# Nanobody designs against a Hypocreales killer toxin Kp4 domain-containing protein

Target sequence: MKYSVILSFGSLAATTSALGINCRGSFACGGGSGNLINLKSIVDNIQPRDRFYPAQQQIACTGDTCAFFQNGASGTAEQVSADLQALLDHGCKKCGSVPTQPGNNVADGQLTVNYVSHPNCQGAC

Starting nanobody, numbered sequentially rather than by an antibody scheme: QVQLVESGGGLVQAGDSLRLACAASGITDSIEVMGWFRQAPGKEREYIARIDVEKGKTYYADSVKGRYTISRDNAKNTAYLQMNSLKPEDTANYYCAADVTKAVTNGDWDDAYWGQGTQVTVSS

Backbone model:
């Protein structure tokens, strides 16, 4: 899919402003399920540590909250552990996203924790 | 692509019950959760309840737990909030929200649909 980038500045629209690491997600993230600490514990125990996850594959779930890569990102269980720690260090408790590429821009790839209606598993997927 | 219309608000006395409805229309088969928020004058919007559309799982904020019940009629695409034992502190604009299937491919994470709200006033 092509993006047409038209650079005409007239400027008050920061329309493609980069969203960096964040604690956003569905309002369903609030309410008792979806604990980032619990997800990190699950992912820390995935073996082998180089197990690979493509984009859109659910990696781990607790309740109806799952971790998965978006925006073309992929990576190993070890990378997911590091990304979940980054969310915790950022102060997120339930849901959020962390960029997987330099530049702090989730549009370039992200590890996401969010509510899903159809978790594939409980624990490691 | 989803529209939400709340109804059922009004003026009631402390201790009364009231039932709010939130009717969804548009592309409603994409709705995964429906929820209720409220906003009292001068306060931040408070998340108070939700229901998962397929599984029927619910959540309640501590401020309303035991007094409020959320339910859904899937055939009518309508969520209800039964509010019992109302207190003056429950006075607020009540907003319905729906969250649709977050396309795990698209990175859209804050894009809930909102109704216009219905006022509930509880007099002492």
């Amino acid at each position: 899919m092509k993006y047409s980038v038209i650079l005409s500045f007239g400027s008050l629209a920061a329309t493609t402003s980069a969203l960096g690491i964040n604690c956003r997600g569905s309002f369903a993230c609030g309410g008792g399920s979806g604990n980032l600490i619990n997800l990190k514990s699950i992912v820390d125990n995935i073996q082998p540590r180089d197990r690979f996850y493509p984009a859109q594959q659910q990696i781990a779930c607790t309740g109806d909250t799952c971790a998965f890569f978006q925006n073309g990102a992929s990576g190993t269980a070890e990378q997911v552990s590091a990304d979940l720690q980054a969310l915790l260090d950022h102060g997120c408790k339930k849901c959020g996203s962390v960029p997987t590429q330099p530049g702090n821009n989730v549009a370039d790839g992200q590890l996401t924790v969010n509510y899903v209606s159809h978790p594939n598993c409980q624990g490691a997927c | 692509q989803v529209q939400l219309v709340e109804s059922g608000g009004g003026l009631v006395q402390a201790g009364d019950s009231l039932r709010l409805a939130c009717a969804a229309s548009g592309i409603t088969d994409s709705i995964e959760v429906m929820g209720w928020f409220r906003q009292a004058p001068g306060k931040e919007r408070e998340y108070i309840a939700r229901i998962d559309v397929e599984k029927g799982k619910t959540y309640y904020a501590d401020s309303v737990k035991g007094r409020y019940t959320i339910s859904r009629d899937n055939a009518k695409n309508t969520a209800y909030l039964q509010m019992n034992s109302l207190k003056p502190e429950d006075t607020a604009n009540y907003y319905c929200a729906a969250d649709v299937t977050k396309a795990v491919t698209n990175g859209d994470w804050d894009d809930a649909y909102w109704g216009q709200g219905t006022q509930v006033t509880v007099s002492s």

All structures and changes in binding described here are predictions, and none has been measured.

## 1. K55->R + A103->N

The K55->R + A103->N variant is predicted to bind the target better than the starting nanobody. In CDR2, R55 keeps lysine's salt bridge to target D64 and its hydrogen bond to the target S117 backbone. It also packs against S117 and hydrogen-bonds to target Y115, as suits arginine's broader, donor-rich tip. N103 in CDR3 only brushes target Q70, so R55 is the likelier contributor, though neither substitution is tested alone. This design becomes the parent sequence.

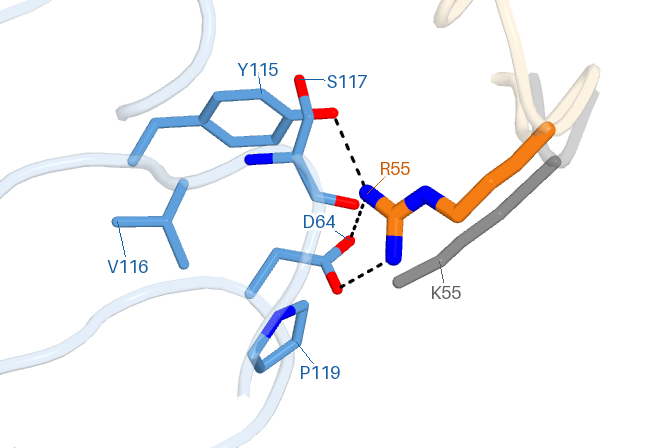
K55->R beside target D64, Y115 and S117, with the old side chain gray, the new one orange and target residues blue. The close-ups each come from a single predicted structure, whose polar contacts are dashed; the discussion ignores those that don't recur across predictions.

## 2. E32->N + W109->F

E32->N + W109->F leaves predicted binding about the same. In CDR1, position 32 gives up a faint contact with target S117, while binder D52 gains a hydrogen bond to that serine. In CDR3, W109 packs against target S26, whereas the smaller F109 only grazes target R24 and G25. These small changes may offset one another, and the parent sequence stays.

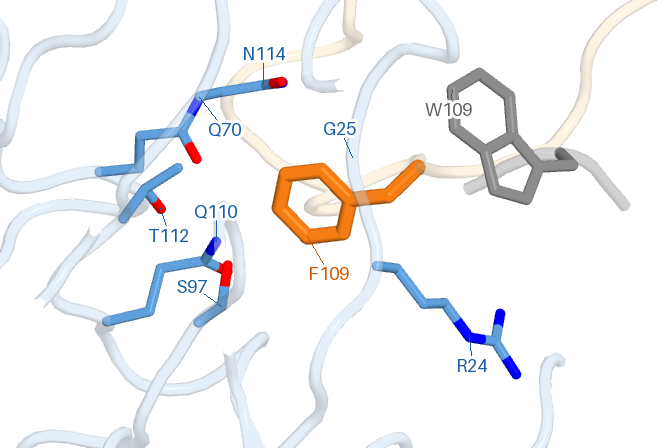
W109->F near target R24 and G25, with the old binder overlaid on the new pose.

## 3. D52->L + A98->S

With D52->L + A98->S, the nanobody is expected to bind far more loosely. D52 in CDR2 hydrogen-bonds to target Y115, which a leucine side chain cannot do, and A98 in CDR3 sits just within reach of target F27. The variant has no reliable pose, so its contacts cannot be read. Losing the polar partner for Y115 is a plausible cause, but S98 may share the blame. Neither substitution is kept.

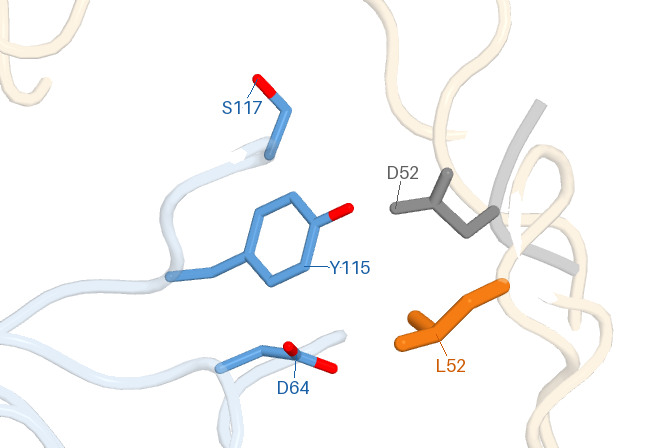
D52->L with target D64, Y115 and S117.

## 4. V104->Y + T105->L

The V104->Y + T105->L variant is modelled to bind about as well as the parent sequence. In CDR3, V104 only skims target G25, S26 and N114, while the larger Y104 packs against target Q56, F68 and Q70. L105, however, loses threonine's hydrogen bond to Q70 and hardly reaches target N71. New packing may be balancing a lost polar contact, and the parent sequence is unchanged.

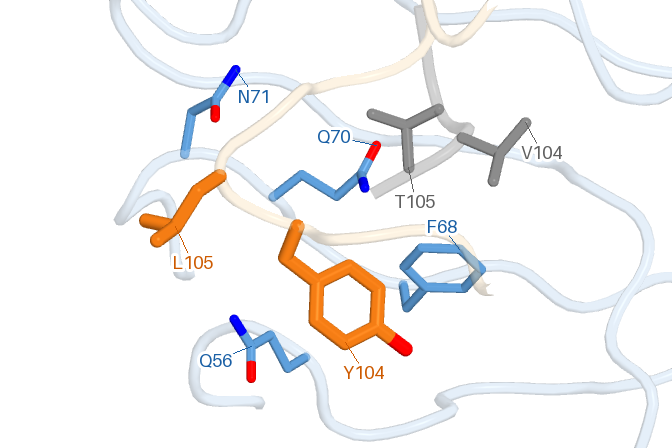
V104->Y + T105->L beside target Q56, F68, Q70 and N71, with the old binder overlaid on the new pose.

## 5. A97->V + V104->G

A97->V + V104->G renders the nanobody a stronger binder in the prediction. At the base of CDR3, V97 packs against target F27 as alanine does, but offers the ring more hydrophobic surface. G104 makes no lasting contact.

The pose shifts: binder A112 leaves F27 and R50 meets it, while binder N106 packs against target V116 and the G107 backbone hydrogen-bonds to target N114. A snugger fit around F27, a more flexible loop, or both could explain the gain. This becomes the parent sequence.

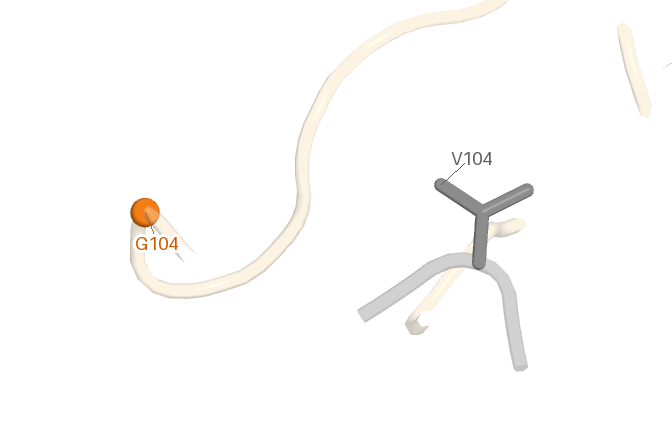
V104->G, with the old binder overlaid on the new pose and no target residue close enough to draw.

## 6. V33->T + R50->L

With V33->T + R50->L, predicted binding is looser than for the parent sequence. Both original residues pack against F27 and A28 in a target helix. T33 in CDR1 keeps F27 and adds a hydrogen bond to target S117, while L50 in CDR2 lies against target A28 and G31 instead.

In the shifted pose, binder Y47 also loses F27 and D52 loses its hydrogen bond to target Y115. New polar contacts with target D64 and R24 apparently do not make up for the thinner packing around F27. The design is dropped.

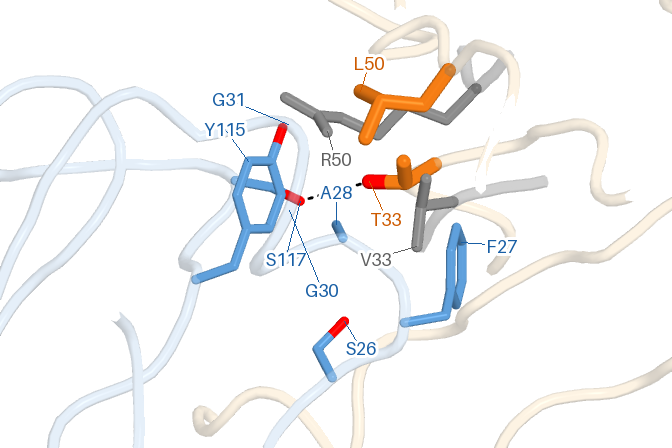
V33->T + R50->L around target F27, A28, G31 and S117.

## 7. R50->I + G107->Y

The R50->I + G107->Y variant is predicted to bind worse. I50 retains packing on target F27 and A28. In CDR3, Y107 rests against target Q70 but lacks glycine's backbone hydrogen bond to target N114. The pose moves, bringing binder W109 onto F27 while Y47 loses F27 and V33 loses A28. Both branched replacements for R50 accompany a shifted pose, which suggests that arginine helps seat the binder, although each has a companion substitution. The parent sequence stays.

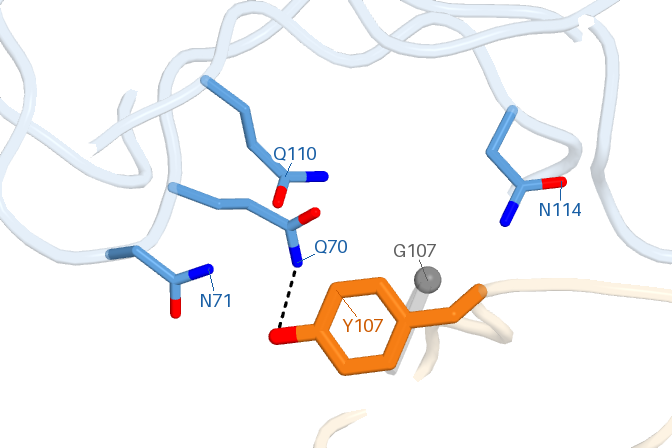
G107->Y near target Q70 and N114, with the old binder overlaid on the new pose.

## 8. D99->F + D108->Y

D99->F + D108->Y makes the nanobody a far weaker binder by prediction. D99 in CDR3 hydrogen-bonds to target S26 and the F27 backbone while packing against both residues. F99 keeps the packing but can form neither bond, probably leaving those polar groups poorly satisfied. Y108, like the aspartate it replaces, only brushes target Q70 and N114, and binder W109 loses its packing on target G25. Neither substitution is carried forward.

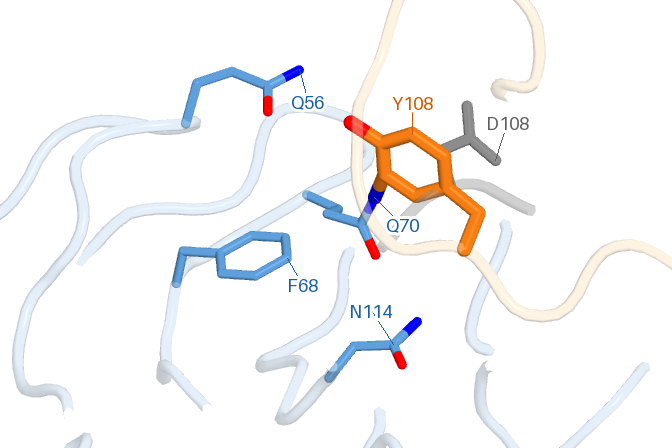
D108->Y near target Q70 and N114.

## 9. Y59->T + D108->Y

With Y59->T + D108->Y, the nanobody is expected to bind more loosely. The Y59 ring in CDR2 lies against target G31, a contact the shorter threonine does not keep. Y108 again makes only marginal contact, here with target N114. The pose shifts, and the binder loses the contacts of Y47 with target F27, N106 with target V116 and G107 with N114. Either substitution could be responsible, and the parent sequence stands.

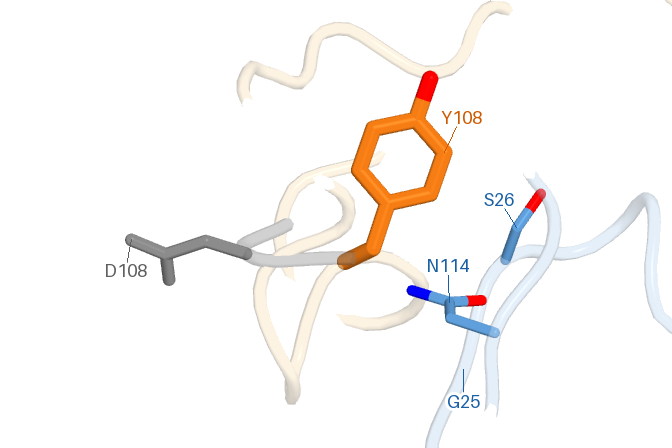
D108->Y near target G25, S26 and N114, with the old binder overlaid on the new pose.

## 10. N106->V

The N106->V variant is predicted to bind better, and here the gain belongs to a single substitution. In CDR3, N106 packs against target V116, whereas V106 packs against target Y115 and makes a backbone hydrogen bond to target N114. Valine favors an extended backbone, which may help it settle against this target strand.

As the pose adjusts, binder T105 gains packing on target F68 and D108 on target R24 and G25, while W109 loses its packing on G25. This becomes the parent sequence.

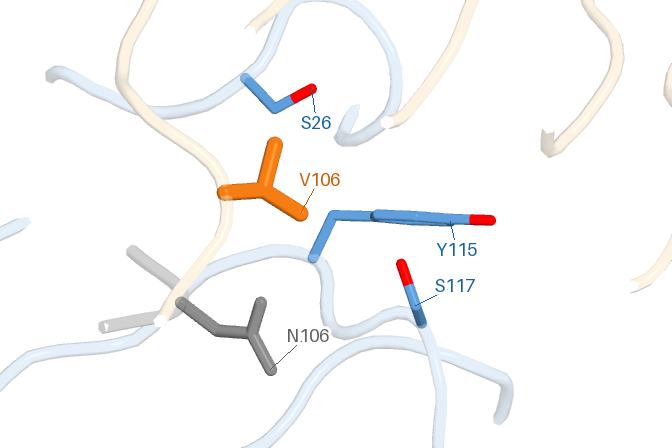
N106->V beside target S26, Y115 and S117, with the old binder overlaid on the new pose.

## 11. G35->M + R55->H

G35->M + R55->H renders predicted binding far weaker. H55, shorter and mostly uncharged, packs against target H118 but loses arginine's salt bridge to target D64 and its hydrogen bonds to target Y115 and S117. In CDR1, M35 packs against target F27, which glycine scarcely reaches. Binder A112 and W114 also meet that ring, but V33, Y47 and R50 all lose it, suggesting that methionine crowds an already filled pocket. Both changes could be costly, and neither is kept.

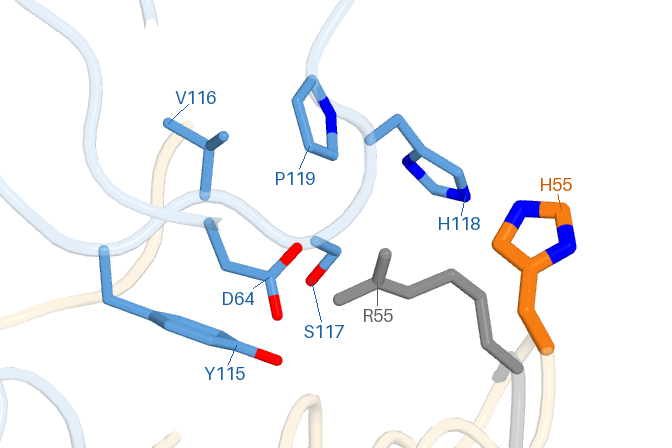
R55->H with target D64, Y115, S117 and H118.

## 12. V106->Y

With V106->Y, modelled binding is looser than for the parent sequence. Y106 packs against target S26 and N114 but gives up valine's backbone hydrogen bond to N114 and its packing on target Y115. Binder R50 also loses target F27. Since valine outperforms both asparagine and tyrosine, the site appears to suit a compact hydrophobic side chain. V106 stays.

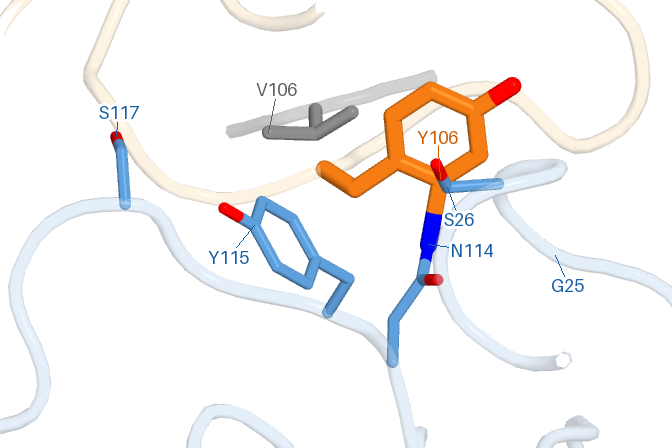
V106->Y among target S26, N114 and Y115.

## 13. D52->N + W109->E

The D52->N + W109->E variant is predicted to bind better. N52 keeps the hydrogen bond to target Y115 and adds one to the target S117 backbone, consistent with an amide that both donates and accepts. Binder R55 meanwhile loses its bond to Y115 and its packing on S117, and V106 gains packing on target V116.

E109 preserves the backbone-to-backbone hydrogen bond with target G25 and now packs against target R24. Its negative charge may suit that arginine, though no salt bridge appears. The two contributions cannot be separated, and both enter the parent sequence.

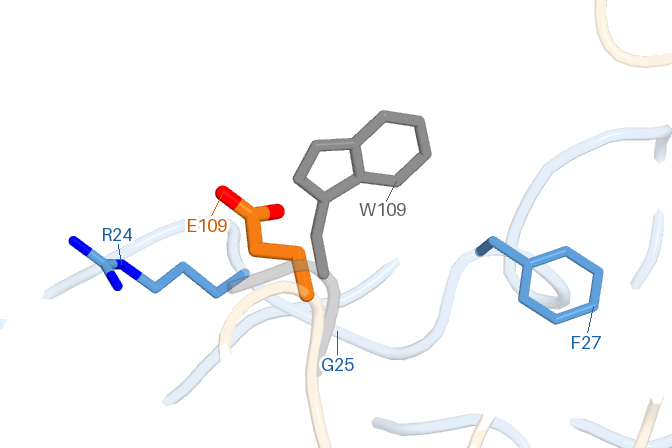
W109->E beside target R24, G25 and F27.

## 14. D110->L

D110->L makes the nanobody neither stronger nor weaker in predicted binding. In CDR3, the salt bridge from D110 to target R24 gives way to leucine packing against the same residue, and binder Y47 loses target G31. Packing can apparently stand in for this charge pair, but without benefit, so D110 stays.

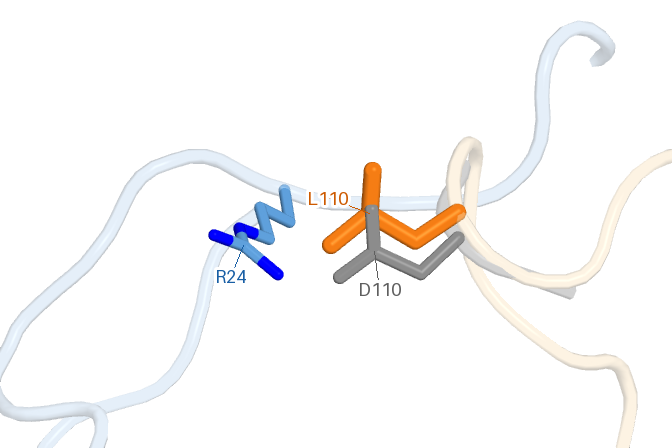
D110->L beside target R24.

## 15. D99->Q + G107->A

With D99->Q + G107->A, the nanobody is expected to bind more loosely. Q99 reproduces aspartate's hydrogen bonds and packing with target S26 and F27, so its own contacts do not explain the decline. A107 loses the backbone hydrogen bond to target N114, perhaps because the loop needs a conformation that favors glycine. Binder D108 gains a salt bridge to target R24, but R50, T105 and E109 lose their packing on target F27, F68 and R24, respectively. The parent sequence stays.

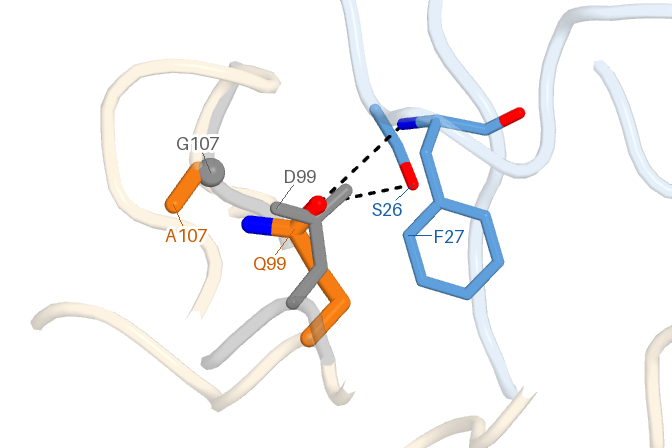
D99->Q + G107->A with target S26 and F27.

## 16. D99->G + G107->P

The D99->G + G107->P variant is predicted to bind far worse. G99 has no side chain to hydrogen-bond with target S26 or the F27 backbone, and it hardly reaches F27 at all. P107 trades the bond to target N114 for a backbone hydrogen bond with target G25. Binder R50, T105 and E109 lose the same packing as in design 15. The larger decline may reflect the missing bonds at 99, proline's rigidity, or both. The design is not kept.

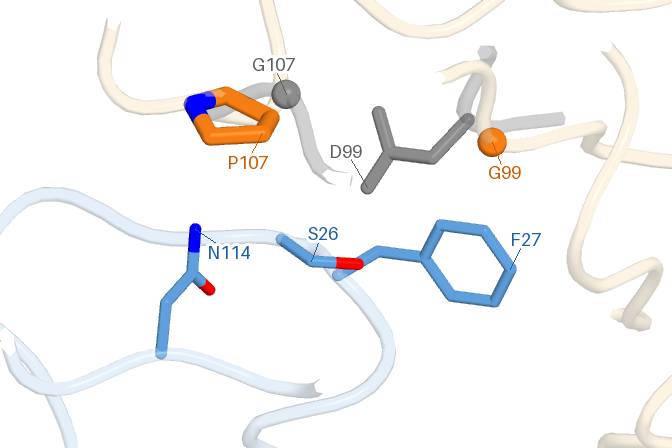
D99->G + G107->P with target S26, F27 and N114.

## The best design and what the target favors

The best design is design 13, which carries D52->N + K55->R + A97->V + A103->N + V104->G + N106->V + W109->E. It has a confidently modelled interface and is predicted to bind far better than the starting nanobody.

Final sequence: QVQLVESGGGLVQAGDSLRLACAASGITDSIEVMGWFRQAPGKEREYIARINVERGKTYYADSVKGRYTISRDNAKNTAYLQMNSLKPEDTANYYCVADVTKNGTVGDEDDAYWGQGTQVTVSS

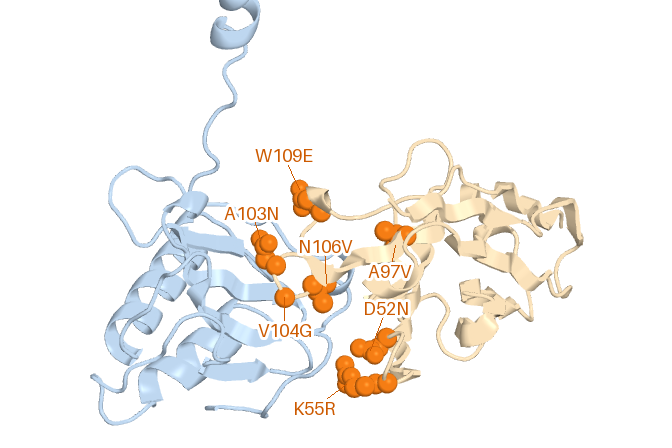
The whole final complex, with the target pale blue, the binder pale orange and side chains that differ from the start as orange spheres.

The predictions favor a close-fitting pocket around target F27, built from binder V33, F37, Y47, R50 and V97, with Y59 lying against nearby target G31. R50 also hydrogen-bonds to the backbone of target A28 and G30. At the pocket's edge, D99 supplies a short polar side chain for target S26 and the F27 backbone.

In CDR2, the favored pattern is a small hydrogen-bonding residue at 52 for target Y115 and S117, with long, positive R55 and K57 reaching target D64. In CDR3, it is a compact hydrophobe at 106 and glycine at 107, whose backbones both bond to target N114. Acidic residues at 108 to 110 sit beside target R24, although leucine is tolerated at 110.

The clearest thing to avoid is tyrosine at 106. The predictions also disfavor designs with bulk at 35, branched hydrophobes at 50 or 52, histidine at 55, threonine at 59, tyrosine at 108, or any tested replacement of D99 or G107. Those warnings come from paired substitutions, so the cost of each one alone remains uncertain.